# Reading a minibinder's interface with a STAS domain protein

The target is a STAS domain-containing protein from Desulfobacterales, possibly just one domain of it, and the binder is a 66-residue miniprotein. All structures and outcomes here are computed, and none comes from a binding experiment.

Target sequence: MDTEIVKNEKDGFALLSIIGSFSIYEATRLRDEFIRCFDAHKGLILDLGEVSECDTAGVQLLCSARRTAQNEGKGFAIEKPSKSVINAVTSIGLDSGEVLEIQRLSREALFATPPEG

Starting design: SEKEKKIEAVRKEAEKELKEFNVPAKFFIDEGGVRFPAMPHNLKDFTEVIDIAHKKAKEIEKILNQ

The two are predicted to dock like this:
């Protein structure tokens, strides 16, 4: 495995910095960690600035995390996605709504009021 | 064509396997390859849905390259 997860906390949010591969090969480990973070915290903030590789599974993982946060009334934000992450989101072939949602999450302020629907 | 029939069979298998997760079996095929952007409804189902989607996309790629 060449992906590192650096874990921090702030104001009830889990802060995860993902370094390296955000792809199918790491997806189960990353998913398990995201579940733990949502279980233990009021939200999750992902720093994806050091992601060097991202594929379709990585984008699907981000969307799954977004949907989980929305369904559970928890916060979710993405800080500074790398070019690899942006490239993968653009290449996935989903409609522009999914791309805009990931881009919006990258610009949302930390500790925003949980969405009401 | 025979390729189209094989691809539809793969799509139908994917539809059957994804049914318990309530995820549609939708593929995109273009010059960049085969993409299966199946969107699981939550993190718990993610790994199984992605594993199905990944395997089926690879099967379609093999058919297209024959």
């Amino acid at each position: 495995m060449d992906t590192e997860i650096v874990k921090n906390e702030k104001d009830g949010f889990a802060l995860l910095s993902i370094i390296g591969s955000f792809s199918i090969y790491e997806a189960t480990r990353l998913r398990d960690e995201f579940i733990r973070c949502f279980d233990a915290h009021k939200g999750l903030i992902l720093d994806l600035g050091e992601v060097s590789e991202c594929d379709t599974a990585g984008v699907q993982l981000l969307c799954s995390a977004r949907r989980t946060a929305q369904n559970e009334g928890k916060g979710f934000a993405i800080e500074k996605p790398s070019k690899s992450v942006i490239n993968a989101v653009t290449s996935i072939g989903l409609d522009s709504g999914e791309v805009l949602e990931i881009q919006r999450l990258s610009r949302e302020a930390l500790f925003a009021t949980p969405p009401e629907g | 064509s025979e390729k189209e029939k094989k691809i539809e069979a793969v799509r139908k298998e994917a539809e059957k396997e994804l049914k318990e997760f309530n995820v549609p079996a939708k593929f995109f095929i273009d010059e960049g390859g085969v993409r299966f952007p199946a969107m699981p409804h939550n993190l718990k189902d993610f790994t199984e849905v992605i594993d199905i989607a990944h395997k089926k996309a690879k099967e379609i790629e093999k058919i297209l390259n024959q």

The starting binder meets the target with a loop and its second helix. The loop runs past target Gln60, Cys63, Arg67 and Ile92, hydrogen bonding largely through its backbone. On the helix, binder Leu43 sits among target Phe34, Ile35, Phe38 and their neighbors, while binder Phe46 lies against target Ala27, Arg31, Gln60 and Leu61.

Each candidate is compared with its parent, the best design so far. Changes are always in the binder, and the residues named as contact partners belong to the target.

## 1. A38L, K44R and I50R

Loop residue Ala38 and helix residue Lys44 make backbone hydrogen bonds to target Gln60 and Arg31, respectively, and Ile50 rests against Ile24 and Gln60. Predicted affinity decreases, so the parent stays. The candidate has no reliable placement on the target, leaving no contacts to show which larger side chain is responsible.

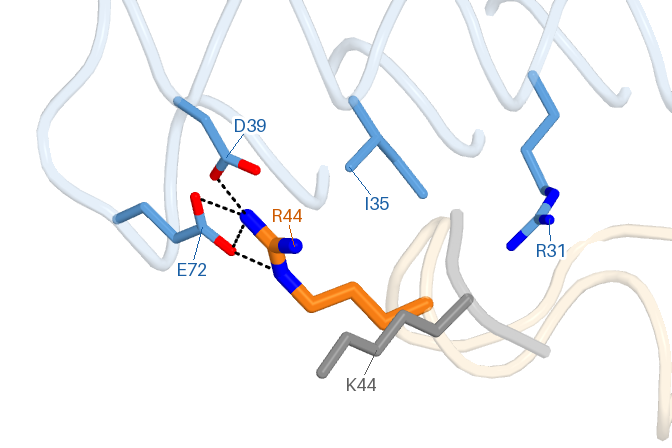
K44R near target Arg31, Ile35, Asp39 and Glu72, with the old side chain gray, the new one orange and target residues blue. The close-ups each come from a single predicted structure, whose polar contacts are dashed; the text goes by what most predictions agree on, which may be fewer bonds.

## 2. R35F and M39L

In the binder's loop, Arg35 hydrogen bonds to the backbone of target Ser91 and Ile92. Met39 touches Gln60, Cys63, Ile92 and Leu94, and its backbone bonds to Arg67. The pair is predicted to weaken binding and is dropped. The binding mode is uncertain. Phenylalanine cannot supply arginine's hydrogen bonds, but the two changes cannot be separated.

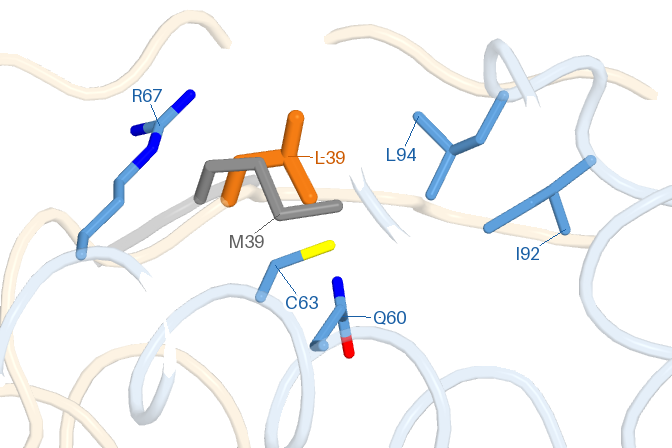
M39L beside target Gln60, Cys63, Arg67, Ile92 and Leu94.

## 3. F28Y and F46I

Loop residue Phe28 touches target Gly93, and Phe46 covers Ala27, Arg31, Gln60 and Leu61. Predicted binding is about the same, and the parent is kept. Tyr28 only grazes Ile92, while Ile46 gives up Ala27 and reaches Ser64. Binder Thr47 and Ile50 gain packing as the loop loses some, so the effects may cancel.

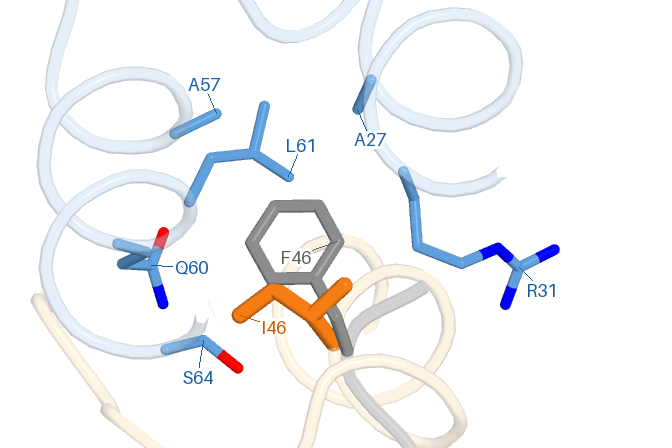
F46I among target Ala27, Arg31, Gln60, Leu61 and Ser64.

## 4. F46Y

This change adds a hydroxyl to the helix ring that lies on target Ala27, Arg31, Gln60 and Leu61. It is computed to be favorable, and the candidate becomes the parent. Tyr46 keeps those partners, adds Ser64 and hydrogen bonds to the backbone of Ala57. The gain probably comes from satisfying a polar group without giving up the ring's packing.

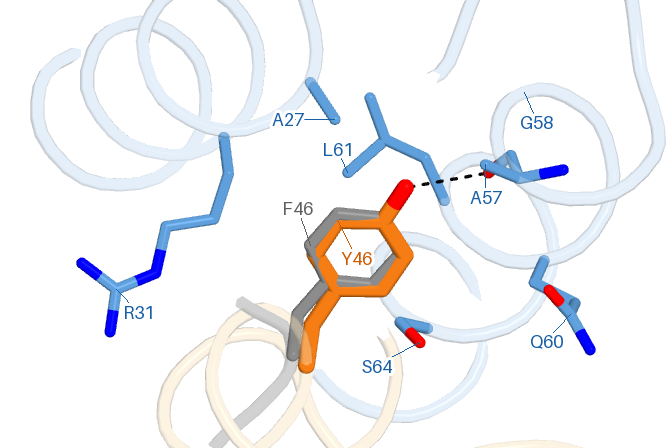
F46Y with target Ala27, Arg31, Ala57, Gln60, Leu61 and Ser64.

## 5. F28R, Y46I and T47W

In this parent, Phe28 touches target Asp95, Tyr46 makes its packing contacts and Ala57 bond, and Thr47 brushes Thr28 and Arg31. Predicted affinity decreases sharply, and the changes are discarded. No dependable complex emerges. Losing the tyrosine's bond may contribute, but isoleucine was tolerated in candidate 3, so the new charge or the bulky tryptophan is also suspect.

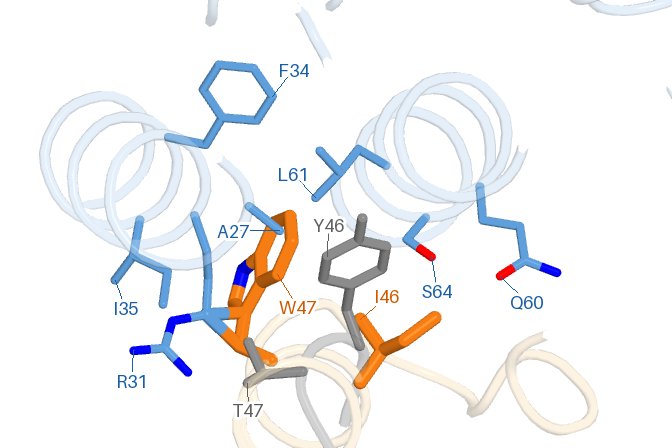
Y46I and T47W near target Ala27, Arg31, Phe34, Ile35 and Leu61.

## 6. A38N and P40S

Binder Ala38 bonds through its backbone to target Gln60, while Pro40 leans on Gln60 and makes a backbone bond to Arg67. Predicted binding is much weaker, so the parent stands. Asn38 keeps its bond, but Ser40 hardly reaches Arg67, and binder Met39 and His41 lose their bonds to that arginine. Proline's rigidity may hold this stretch in place, although A38N could share the blame.

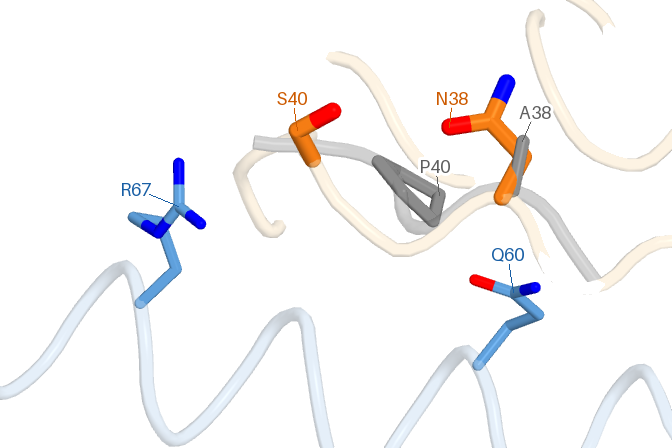
P40S and A38N near target Gln60 and Arg67, with the old binder laid onto the new pose.

## 7. H41N

Loop residue His41 hydrogen bonds to target Arg67. Predicted affinity is essentially unchanged, and the change is not adopted here. Asn41 makes the same bond, and binder Pro37 picks up Ile92. Either side chain can accept a hydrogen bond from arginine, which likely makes them interchangeable.

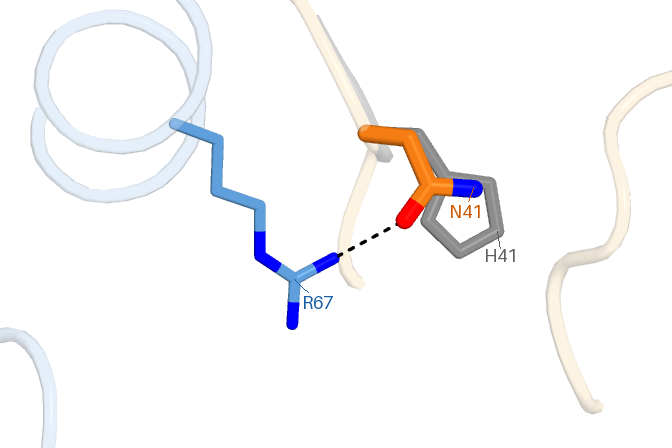
H41N next to target Arg67.

## 8. P40H

Histidine replaces the loop proline that contacts target Gln60 and Arg67. The change is computed to be unfavorable and is left behind. His40 retains the backbone bond to Arg67, but binder Ala38 loses its bond to Gln60, and Met39 loses both Cys63 and its Arg67 bond. With the proline changed alone, this supports the idea that it shapes the loop for its neighbors.

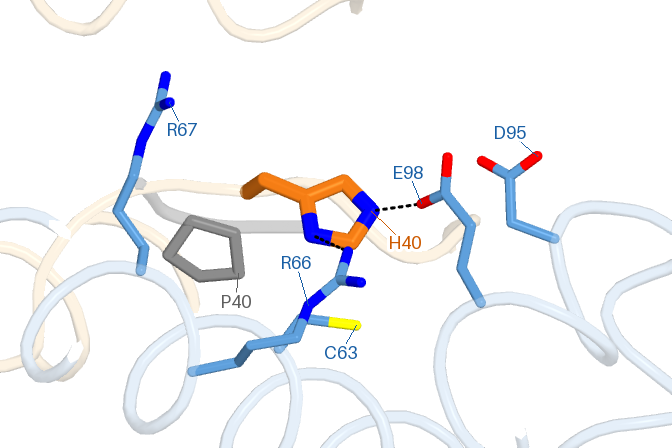
P40H near target Cys63, Arg66, Arg67, Asp95 and Glu98, with the old binder laid onto the new pose.

## 9. H41N and A53T

His41 bonds to target Arg67, whereas Ala53, on the second helix, has no lasting target contact. Predicted affinity increases, and both changes are carried forward. Asn41 preserves the Arg67 bond, Thr53 makes a new one to Gln60, and binder Pro37 and Met39 gain contact with Ile92. Since H41N alone was neutral, the threonine's hydroxyl is the likely source of the gain.

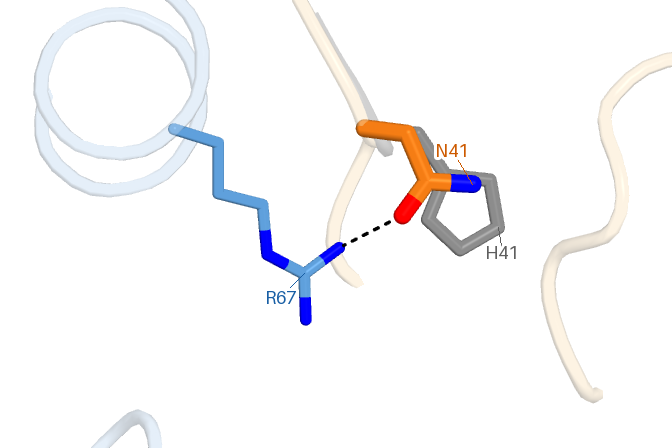
H41N and its target partner Arg67.

## 10. L43F

Binder Leu43 nestles among target Arg31, Phe34, Ile35, Phe38, Ser64, Ala65 and Thr68, with backbone bonds to Arg31 and Thr68. The change is predicted to weaken binding greatly, and leucine stays. Phe43 keeps these partners and adds Leu61 and a backbone bond to Ser64, while binder Lys44 loses its Arg31 bond. The contacts alone do not explain so large a drop, but the ring may crowd a pocket that leucine already fills.

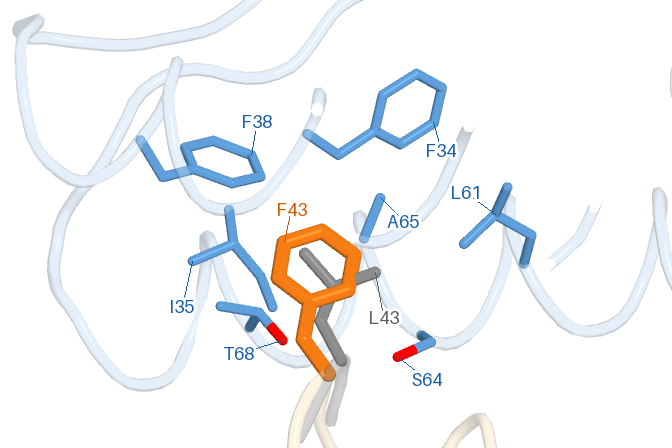
L43F among target Phe34, Ile35, Phe38, Leu61, Ser64, Ala65 and Thr68.

## 11. H54T

His54, farther along the binder's second helix, rests on target Ile24. Predicted binding is weaker, so histidine is retained. Thr54 only skims Ile24, and neighboring Thr53 loses its bond to Gln60. The shorter side chain probably cannot support this end of the helix as well.

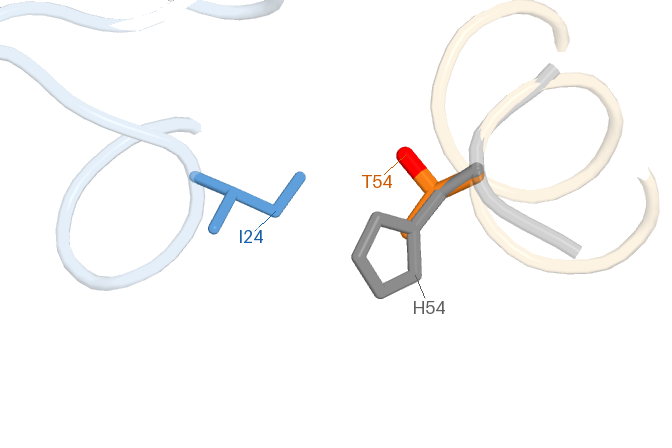
H54T beside target Ile24.

## 12. P24E, T47I and I50T

Loop residue Pro24 makes no regular target contact. On the helix, Thr47 lightly touches target Thr28 and Arg31, and Ile50 lies against Ile24 and Gln60. Predicted affinity increases greatly, making this the new parent.

Ile47 packs against Ala27, Thr28 and Arg31, while Thr50 touches Ala57 and hydrogen bonds to Gln60. Glu24 stays clear of the target. The helix changes plausibly put a nonpolar group where packing is available and a hydroxyl beside an amide, but none of the three is tested alone.

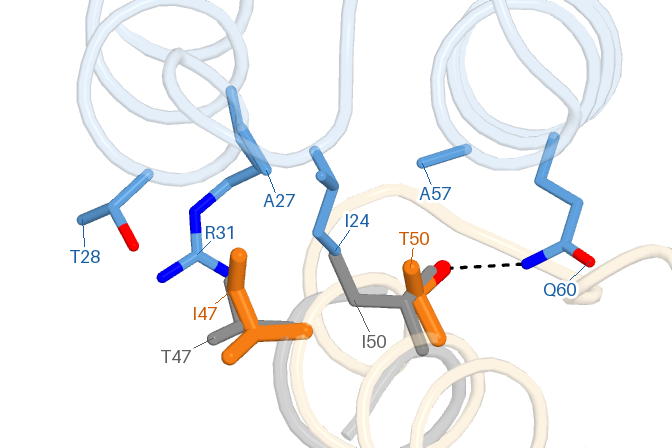
I50T and T47I with target Ile24, Ala27, Thr28, Arg31, Ala57 and Gln60.

## 13. F28W

Binder Phe28 now lies against target Ile92 and Gly93. Enlarging it is computed to be strongly unfavorable, and the parent is kept. Trp28 touches the same residues, yet binder Tyr46 loses its packing with Ala57 and Thr50 loses its Gln60 bond. The bigger ring may shift the whole binder enough to loosen the helix.

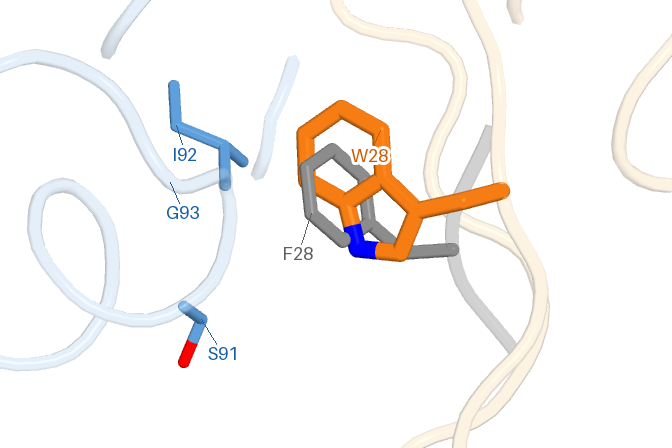
F28W near target Ser91, Ile92 and Gly93.

## 14. E20K and M39L

Glu20, on the first helix, has no persistent target contact. Met39 touches target Gln60 and Cys63 and bonds through its backbone to Arg67. Predicted binding is far weaker, and neither change is kept. Leu39 loses Gln60, binder Phe28 loses Gly93, and Arg35 loses its bond to the Ser91 backbone. Lys20 makes no steady contact, so any effect of the charge reversal is presumably indirect.

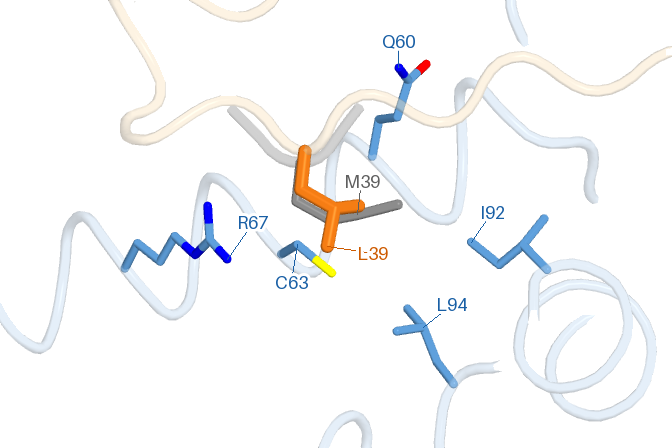
M39L with target Gln60, Cys63, Arg67, Ile92 and Leu94.

## 15. F28Y, P40K and L43F

Phe28 contacts target Ile92 and Gly93, Pro40 meets Gln60 and Arg67, and Leu43 fills the pocket by Phe34, Ile35 and Phe38. Predicted affinity decreases steeply, so the parent remains. The candidate finds no convincing position on the target. This fits the earlier losses on replacing Pro40 or Leu43, without showing which change dominates.

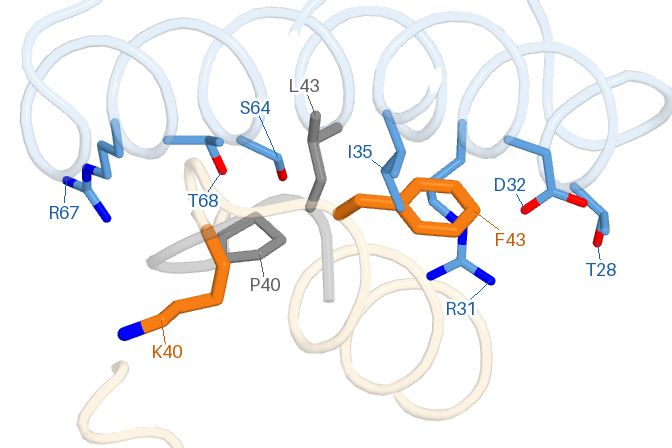
L43F and P40K near target Arg31, Ile35, Ser64, Arg67 and Thr68, with the candidate laid onto the parent's pose.

## 16. R35K

Binder Arg35 hydrogen bonds to both the backbone and side chain of target Ser91 and packs against Ser91 and Ile92. The change is predicted to weaken binding substantially and is rejected. Lys35 keeps only the Ile92 contact. Because the charge is preserved, what matters is probably the reach and multiple donors of arginine's guanidinium group.

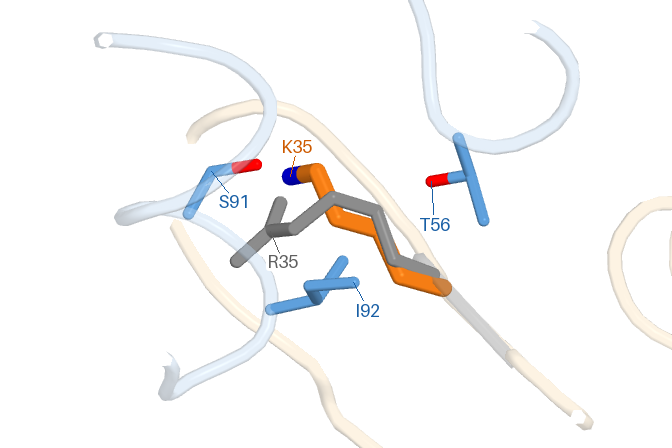
R35K near target Thr56, Ser91 and Ile92.

## 17. M39L and K44Y

Met39 contacts target Gln60, Cys63 and Arg67, and helix residue Lys44 just brushes Arg31. The pair is computed to be roughly neutral, and the parent stays. Leu39 trades Gln60 for Leu94, while Tyr44 packs against Ile35 and hydrogen bonds to Glu72. Either leucine is tolerable here or the tyrosine's new contacts offset its cost.

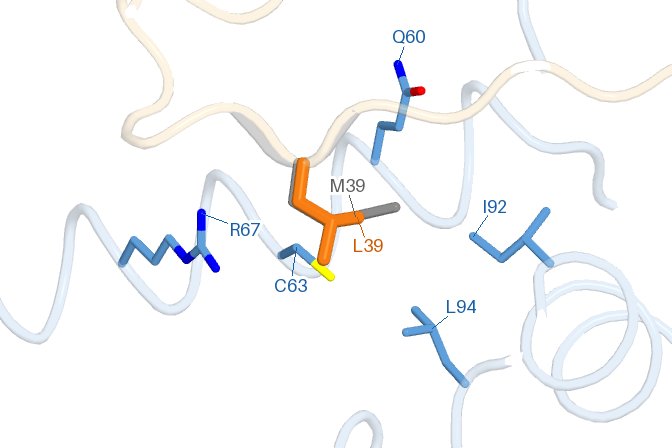
M39L among target Gln60, Cys63, Arg67, Ile92 and Leu94.

## 18. E15R and M39L

Glu15, on the first helix, has no stable target partner, while Met39 meets target Gln60, Cys63 and Arg67. Predicted binding is much weaker, and the parent is retained. Arg15 gains no partner, Leu39 trades Gln60 for Glu98, and binder Tyr46 loses its packing with Ala57. That Tyr46 loss also occurs in neutral candidate 17, so the contacts leave the drop largely unexplained.

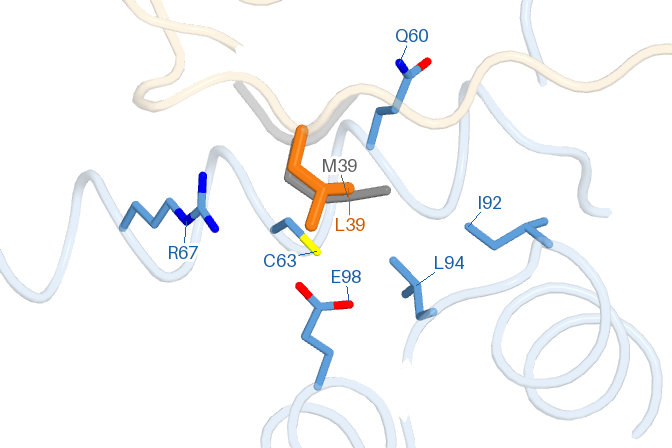
M39L near target Gln60, Cys63, Arg67, Leu94 and Glu98.

## What the predictions favor

The best design is candidate 12, which carries P24E, H41N, F46Y, T47I, I50T and A53T. Its interface is modelled with confidence, and its predicted binding is much stronger than the starting design's.

Final design: SEKEKKIEAVRKEAEKELKEFNVEAKFFIDEGGVRFPAMPNNLKDYIEVTDITHKKAKEIEKILNQ

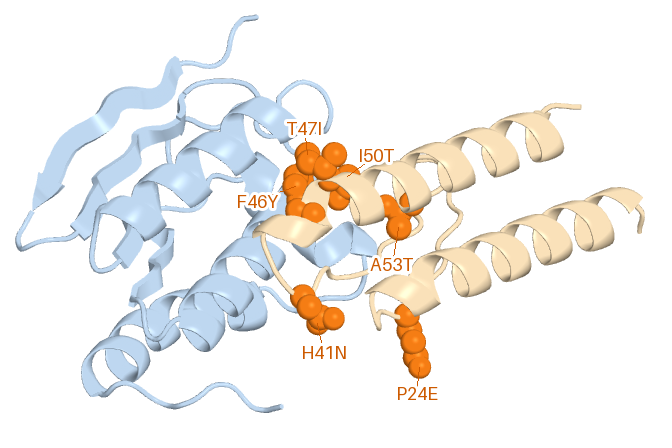
The final complex, with the target pale blue, the binder pale orange and side chains that differ from the start as orange spheres.

On the binder's second helix, the predictions favor leucine over phenylalanine at 43, in the pocket by target Phe34, Ile35 and Phe38. They favor tyrosine at 46, where the ring packs and the hydroxyl reaches the Ala57 backbone. Threonines at 50 and 53 bond to target Gln60, and isoleucine at 47 covers Ala27, Thr28 and Arg31, though support for 47 and 50 comes from a combined change. Histidine at 54 covers target Ile24 better than threonine does.

In the loop, they favor phenylalanine at 28 against target Ile92 and Gly93, arginine at 35 for Ser91, and proline at 40 to preserve the backbone bonds to Gln60 and Arg67. Position 41 accepts histidine or asparagine. Methionine is the cautious choice at 39, since leucine never appears in an improved candidate but is never tested alone.

The predictions argue against enlarging Leu43, putting tryptophan at 28, replacing Pro40 or treating lysine as a substitute for Arg35. Charge reversals at 15 and 20 also warrant caution, although each is seen only alongside M39L.